# Fitting a nanobody to a BLUF domain

The surface in question lies on a BLUF domain, a flavin-based blue-light sensor, where a helix runs alongside the edge of a β-sheet. It mixes aromatic and aliphatic side chains with charged groups and stretches of backbone.

Target sequence: MPERHYRCVYWSRQRMEGGPEQVAAEIESILSAARRNNPHLGITGALAIGRGVFAQLLEGKRYAVEMVFEKIQRDERHGEVQVLAFGPADERAFPHWPMARLEPGSDDQVRIVPIGDDTDVGATHPEARRLLDIVRALATE

Starting nanobody (VHH) sequence: QVQLVESGGGLVQPGRSLRLSCAASGYTEGFLFMAWYRQAPGKQRELVASIVSDSLINYADSVKGRFTISRDNGKNTVYLQMNSLKPEDTAVYYCNVDSLDYWGQGTQVTVSS

Modelled complex:
Amino acid sequence: MPERHYRCVYWSRQRMEGGPEQVAAEIESILSAARRNNPHLGITGALAIGRGVFAQLLEGKRYAVEMVFEKIQRDERHGEVQVLAFGPADERAFPHWPMARLEPGSDDQVRIVPIGDDTDVGATHPEARRLLDIVRALATE
Amino acid sequence: QVQLVESGGGLVQPGRSLRLSCAASGYTEGFLFMAWYRQAPGKQRELVASIVSDSLINYADSVKGRFTISRDNGKNTVYLQMNSLKPEDTAVYYCNVDSLDYWGQGTQVTVSS
């Protein structure tokens, strides 16, 4: 019997030092590590990035999501972690991405990086939009 | 099906304390996420406090320093200790587990002089 997938959705405040270039390099380091490690754990997900804010979705087997989340909440590059959802889910939202990076597109469209291709990004995923809405709401307001 | 039973509410004077309990059943695995919400008349349900596993605890700004969430791992029970109660805390309080769309009847908390 296959295990049910679990999904964790959270937001957090960034705690990275330096100017915009140093912050961007640190974010890329986070994404690169996730993309290397998540396939071995069966984890897929997405990271939306706003000014001073992360919002992230992780999905996979319960034990794997729980273990990765415990590691994430100890990461000093962010704090004030607030879980919005953490429970069973029927289907993966990002089945092909060990860690997608989400960026706003034109006219409220969502862009998934690194695919970067508008033909793939033009298909708006509800969870991707949710993550971007979270970071937009929290980044300056 | 998950069943949630909230208890411990009542009518109290401002400045007093109450302790809410929520017993969760009907789920074979332990819950990762447990939370308290409240809903005042004519308002939307709002998150009051949450706890993930035993370690990550969050509070709404309006209750920080006054309310304490805790859980009993062996009983699938979540608690809310509410100190220094204010009339603005008057609401029906509900618990939630694992972000599931299952809600009990809630427990009424009324704070008035």
């Amino acid at each position: 019997m296959p295990e049910r997938h679990y999904r964790c959705v959270y937001w957090s405040r960034q705690r990275m030092e330096g100017g915009p270039e140093q912050v961007a390099a640190e974010i890329e380091s986070i994404l690169s590590a996730a993309r290397r490690n998540n396939p071995h754990l069966g984890i897929t997900g997405a990271l939306a990035i706003g000014r001073g804010v992360f919002a992230q979705l992780l999905e996979g087997k319960r034990y794997a999501v729980e273990m990765v989340f415990e590691k994430i909440q100890r990461d000093e590059r962010h704090g004030e972690v607030q879980v919005l959802a953490f429970g069973p889910a029927d289907e993966r939202a990002f089945p092909h991405w060990p860690m997608a990076r989400l960026e706003p597109g034109s006219d409220d469209q969502v862009r998934i990086v690194p695919i970067g291709d508008d033909t793939d990004v033009g298909a708006t995923h509800p969870e991707a939009r949710r993550l971007l809405d979270i970071v937009r709401a929290l980044a300056t307001e | 099906q998950v069943q949630l039973v909230e208890s411990g509410g009542g009518l109290v004077q401002p400045g007093r304390s109450l302790r809410l309990s929520c017993a969760a059943s009907g789920y074979t695995e332990g819950f990762l996420f447990m939370a308290w919400y409240r809903q005042a008349p004519g308002k939307q349900r709002e998150l009051v406090a949450s706890i993930v596993s035993d370690s990550l605890i969050n509070y709404a700004d309006s209750v920080k320093g006054r309310f304490t969430i805790s859980r009993d791992n062996g009983k699938n029970t979540v608690y809310l200790q509410m100190n220094s109660l204010k009339p603005e805390d008057t609401a029906v309080y509900y618990c939630n587990v694992d972000s599931l769309d299952y809600w009990g009847q809630g427990t009424q908390v009324t704070v008035s002089s």

All structures and binding outcomes here were computed, and none was measured. Residues are numbered sequentially along each chain rather than by an antibody scheme. Each variant was made from the best design so far, initially the starting nanobody, which could not be placed reliably on the target.

## 1. S99Y

The predicted affinity of the S99Y variant came out behind that of the starting design. This CDR3 replacement exchanged a small hydroxyl side chain for a large phenol. Neither version had a dependable binding mode, so no contact explained the drop.

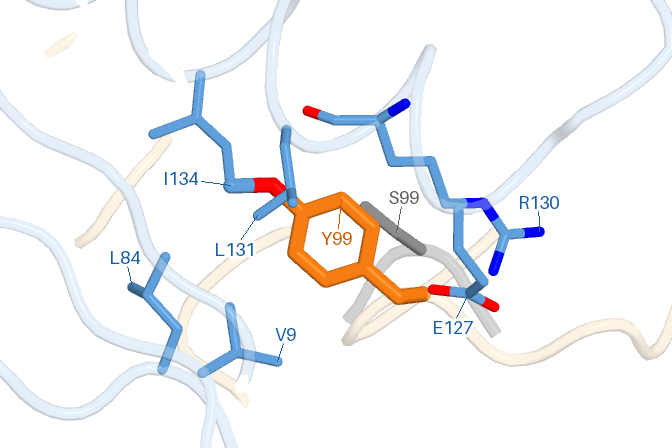
S99Y superposed near target L84, R130 and L131, with the old side chain gray, the new one orange and target residues blue. Here and below, any dashes link polar atoms that lie close in one sampled model; the text counts only contacts that most of the models share.

## 2. D98T

Placed in the starting design, D98T shifted predicted binding unfavorably. Threonine removed a negative charge from CDR3 and added a branched side chain, but the nanobody's position remained too uncertain to interpret.

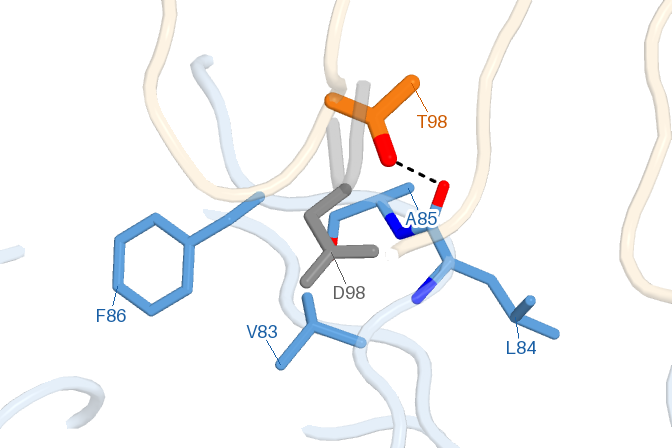
D98T superposed beside target V83, L84, A85 and F86.

## 3. L56F

L56F was predicted to make the nanobody a tighter binder than the starting design, and it was carried forward. A well-defined complex now appeared, with F56 in CDR2 lying against target F69 and Q73 on the helix and V81 and V83 beside it. The broad, rigid ring probably bridged this largely hydrophobic patch better than leucine could.

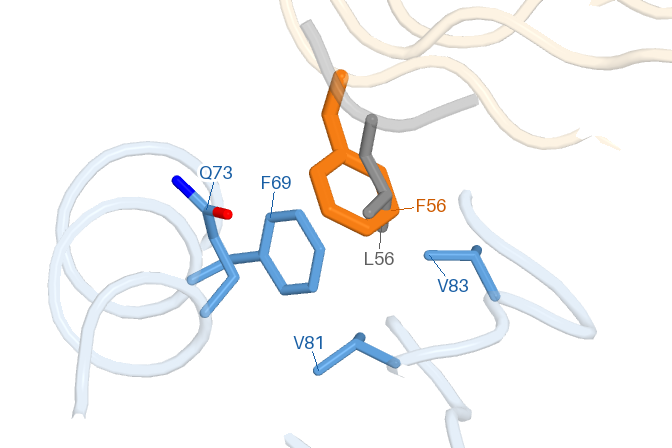
L56F among target F69, Q73, V81 and V83.

## 4. D98Y

D98Y greatly weakened computed binding relative to the L56F design. In CDR3, D98 had hydrogen-bonded to target Y6 and rested against both that ring and target P88. With tyrosine there, the nanobody had no clear placement, suggesting that the bulky ring could not reproduce this short polar link.

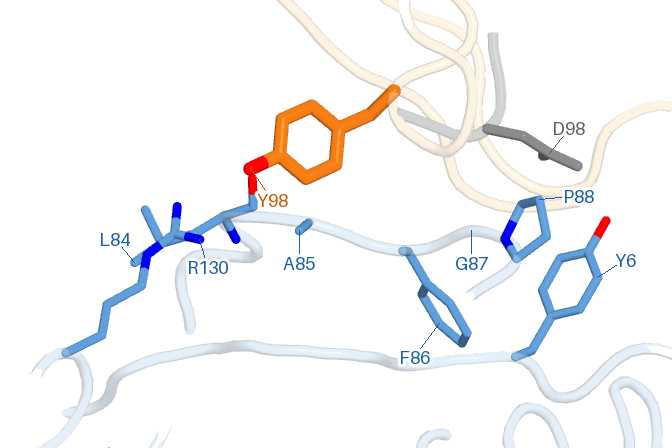
D98Y overlaid near target Y6, F86, G87 and P88.

## 5. L100Q

Set against the best design so far, the L100Q variant fell far behind in predicted affinity. L100 in CDR3 had leaned on target P88, and the glutamine version gave no reliable complex. A proline ring offers a nonpolar surface, which presumably suited leucine better than an amide.

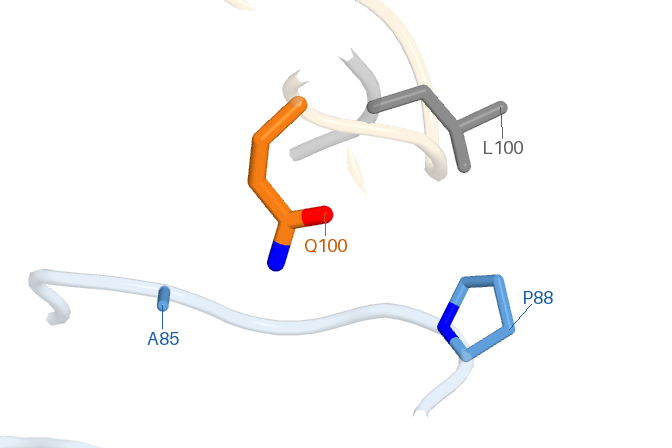
L100Q overlaid beside target A85 and P88.

## 6. D98N

Introducing D98N into the best design so far moved modelled binding in an unfavorable direction. Asparagine is nearly the same shape as aspartate, yet the docking became uncertain. This pointed to the carboxylate itself, plausibly as a stronger acceptor for the hydroxyl of target Y6.

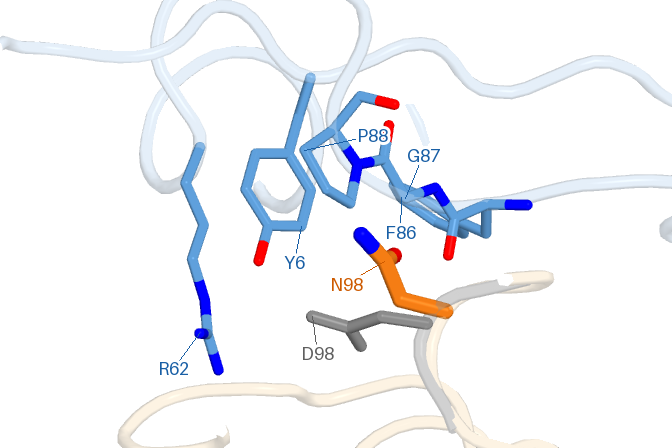
D98N overlaid near target Y6, G87 and P88.

## 7. S99V

S99V was expected to give a far looser binder than the best design so far. S99 had touched target A85 and hydrogen-bonded to the backbone of target F86, whereas the valine variant had no settled orientation. Valine's side chain cannot make that bond, and its branching may also have crowded the strand.

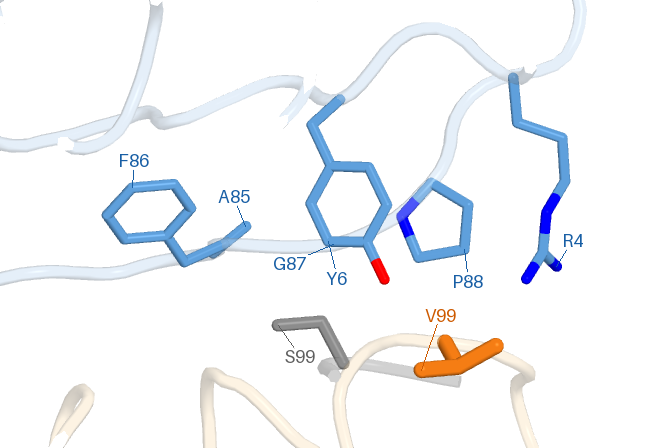
S99V overlaid along target A85, F86 and G87.

## 8. G30S

G30S greatly improved predicted binding over the best design so far and was kept alongside L56F. This CDR1 position made the same backbone hydrogen bond to target R62 before and after, and the only new contact was between binder D98 and target G87. The contacts hardly explained so large a gain. Serine, being less flexible than glycine, may have steadied the loop.

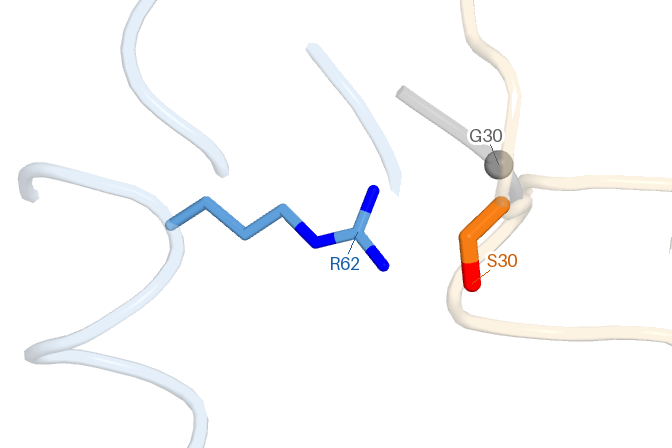
G30S next to target R62.

## 9. D98Y

Tried again, now against the design carrying G30S and L56F, D98Y came out far behind in computed affinity. Aspartate had been hydrogen-bonded to target Y6 and nestled against Y6, G87 and P88. Tyrosine again left the complex undefined, so the change in CDR1 had apparently not made D98 dispensable.

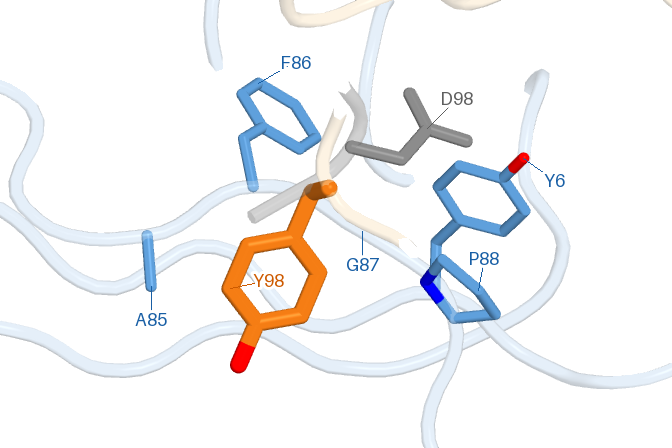
D98Y overlaid beside target Y6, G87 and P88.

## 10. L32V

When placed in the best design so far, L32V shifted predicted binding favorably, and it joined G30S and L56F. Valine at this CDR1 position touched the same target residues as leucine: Y6, R62, E66 and F86. Elsewhere, binder V52 gained contact with target F69, while binder D98 lost its packing against target Y6 but kept the hydrogen bond. The shorter side chain may have let CDR2 settle closer to the helix.

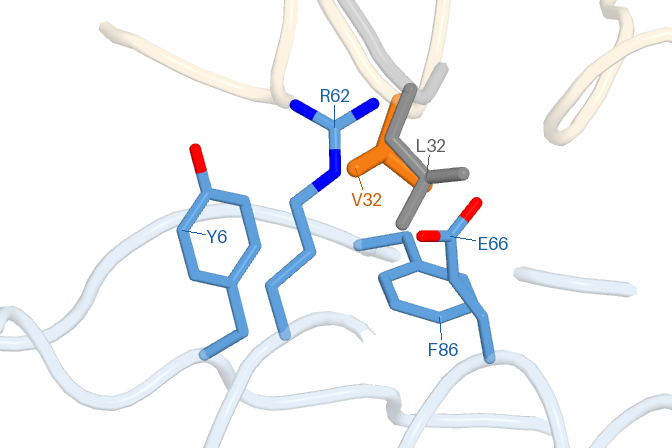
L32V among target Y6, R62, E66 and F86.

## 11. S99N

S99N was predicted to loosen binding relative to the best design so far. Asparagine still touched target A85 but lost the hydrogen bond to the F86 backbone. In the binder's CDR1, S30 gained a hydrogen bond to target R62 and Y27 left target P88. Polarity alone seemed insufficient at position 99, where serine's short reach probably mattered.

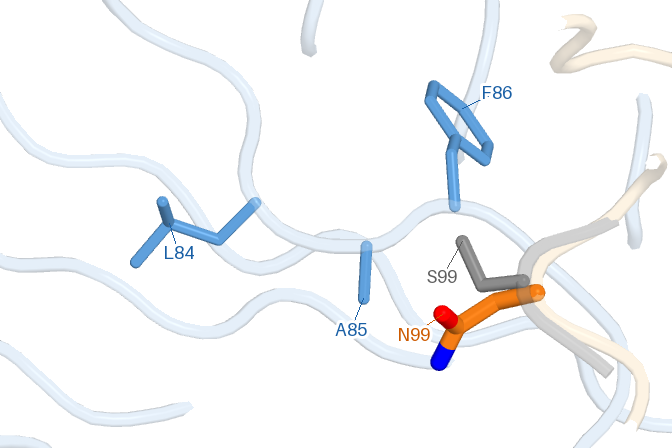
S99N beside target L84, A85 and F86.

## 12. F56V

F56V weakened modelled binding compared with the best design so far. Valine kept the helix contacts with target F69 and Q73 but no longer reached V81 or V83. Together with the poorer showing of the original leucine, this suggested that the patch needed a side chain broad enough to cover both sides.

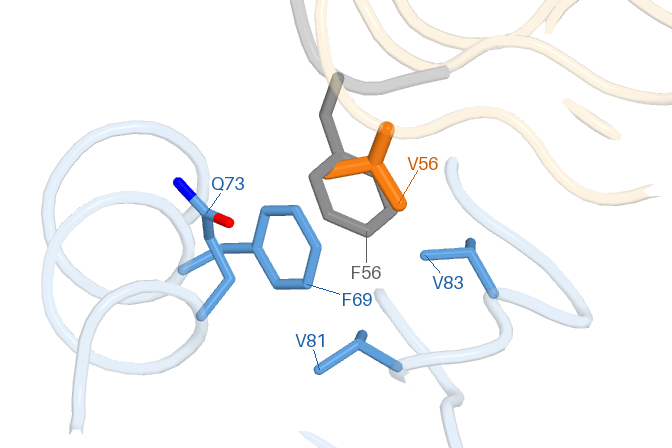
F56V with target F69, Q73, V81 and V83.

## 13. S30D

The S30D variant trailed the best design so far in predicted affinity. The nanobody shifted, and this residue's backbone hydrogen bond moved from target R62 to Y6. Binder E29 gained a salt bridge with target R4, and binder Y27 a hydrogen bond to target D90. However, binder V32 lost target E66, and binder N58 lost both its bond to the target V81 backbone and its contact with Q82. The new polar interactions apparently did not repay those losses.

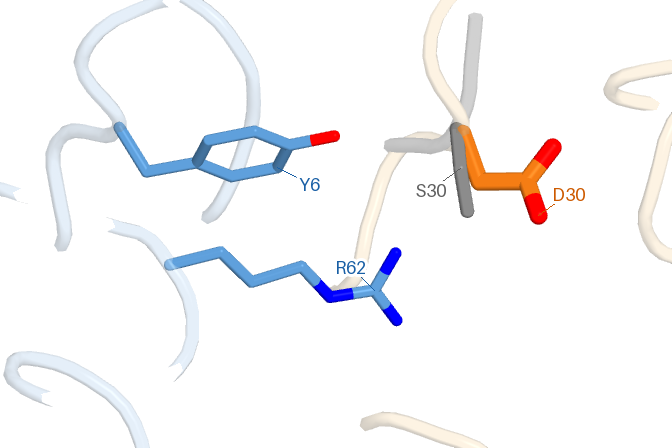
S30D superposed near target Y6 and R62.

## 14. S99P

Putting S99P into the best design so far turned computed binding sharply for the worse. Where serine had engaged target A85 and the F86 backbone, proline left no trustworthy arrangement. It lacks both a hydroxyl and a backbone NH and restricts loop shape, any of which could have disrupted the link to the strand.

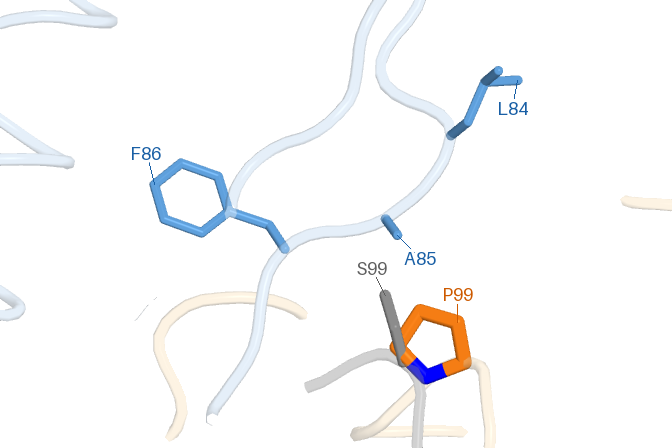
S99P overlaid along target L84, A85 and F86.

## 15. S53F

S53F was expected to make a much looser binder than the best design so far. S53 in CDR2 had hydrogen-bonded to target E66, and the variant could not be positioned with confidence. Phenylalanine removed the hydroxyl and probably forced a bulky nonpolar ring against the carboxylate.

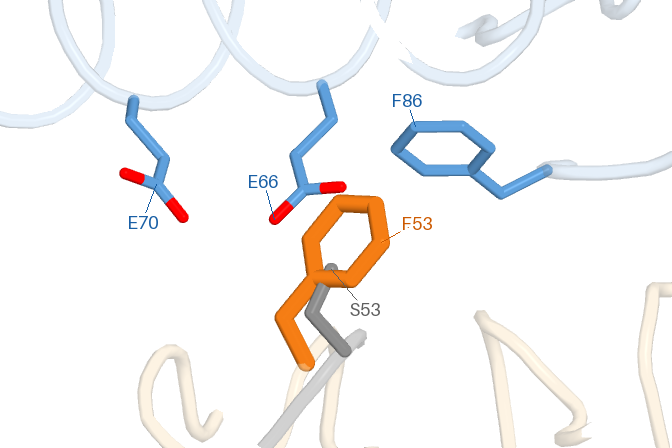
S53F near target E66, E70 and F86.

## 16. Y27Q

Y27Q had essentially no effect on predicted binding relative to the best design so far and was not adopted. Y27 in CDR1 had rested on target P88, while glutamine made no persistent contact. Binder S30 gained a hydrogen bond to target R62, so either that compensated or the ring had contributed little.

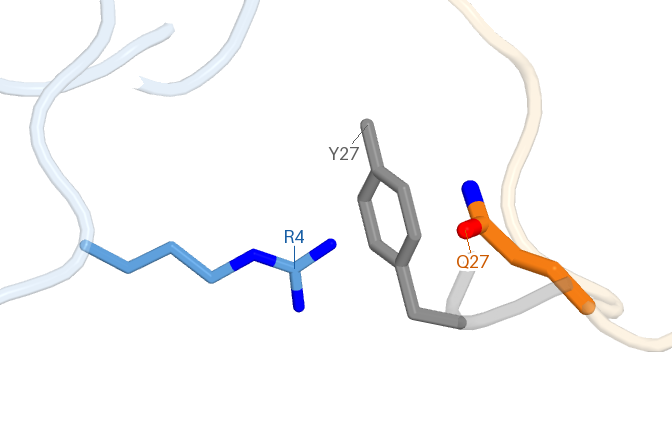
Y27Q superposed near target R4.

## 17. V32R

The computed affinity of the V32R variant lay far below that of the best design so far. Valine had sat among target Y6, R62, E66 and F86, and with arginine no definite binding mode remained. Although E66 offered an opposite charge, the long side chain probably lacked room and may have been repelled by R62.

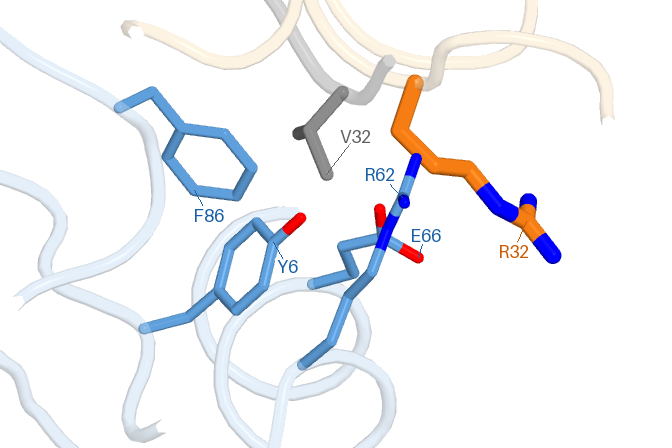
V32R with target Y6, R62, E66 and F86.

## 18. Y27L

In the best design so far, Y27L shifted predicted binding unfavorably. Leucine only grazed target R4 and P88, and the nanobody moved. Its E29 gained a salt bridge to R4 and contact with P88, but its S30 lost the backbone bond to target R62, while its F56 and N58 lost target V83 and Q82, respectively. Since glutamine had been tolerated without touching P88, the displacement was the likelier cause.

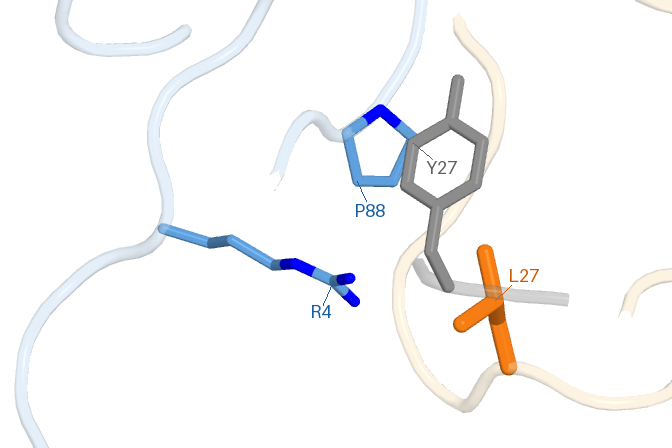
Y27L superposed beside target R4 and P88.

## The resulting design

The best design overall carried G30S, L32V and L56F. It was predicted to bind far better than the starting nanobody, through a confidently modelled interface involving all three CDRs.

Final sequence: QVQLVESGGGLVQPGRSLRLSCAASGYTESFVFMAWYRQAPGKQRELVASIVSDSFINYADSVKGRFTISRDNGKNTVYLQMNSLKPEDTAVYYCNVDSLDYWGQGTQVTVSS

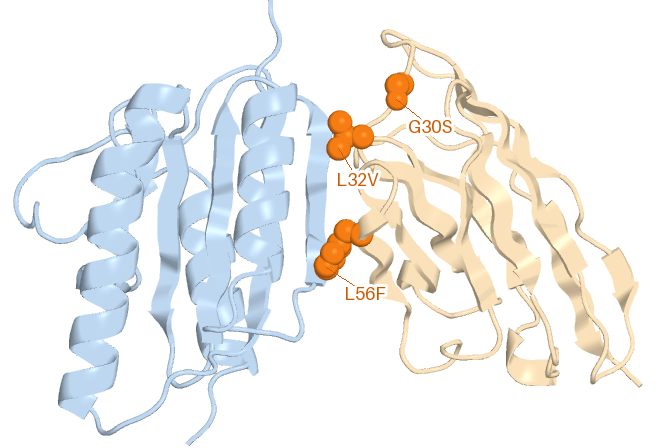
The whole complex, with the target pale blue, the binder pale orange and the side chains from G30S, L32V and L56F as orange spheres.

## What this target wants from a binder

The predictions favored a hydrophobic center with closely matched side-chain sizes. Binder position 56 did best with phenylalanine spanning target F69, Q73, V81 and V83, whereas position 32 preferred a compact valine among target Y6, R62, E66 and F86. Binder F33 and V52 also covered target V83 and F86, and binder N58 bonded to the target backbone at V81 and V83, though these positions were never varied.

Around that center, the predictions favored short polar side chains on the binder: S53 for target E66, D98 for target Y6 and S99 for the target F86 backbone. They also preferred leucine to glutamine at binder position 100, against target P88, and serine to glycine or aspartate at position 30. Binder position 27 accepted tyrosine or glutamine, but did less well with leucine.

The replacements to avoid, by these predictions, were those that added bulk at binder positions 32, 53, 98 or 99, shrank F56, made L100 polar or neutralized D98. A new salt bridge at the rim did not rescue predicted binding when the nanobody shifted and gave up contacts along the helix and sheet edge.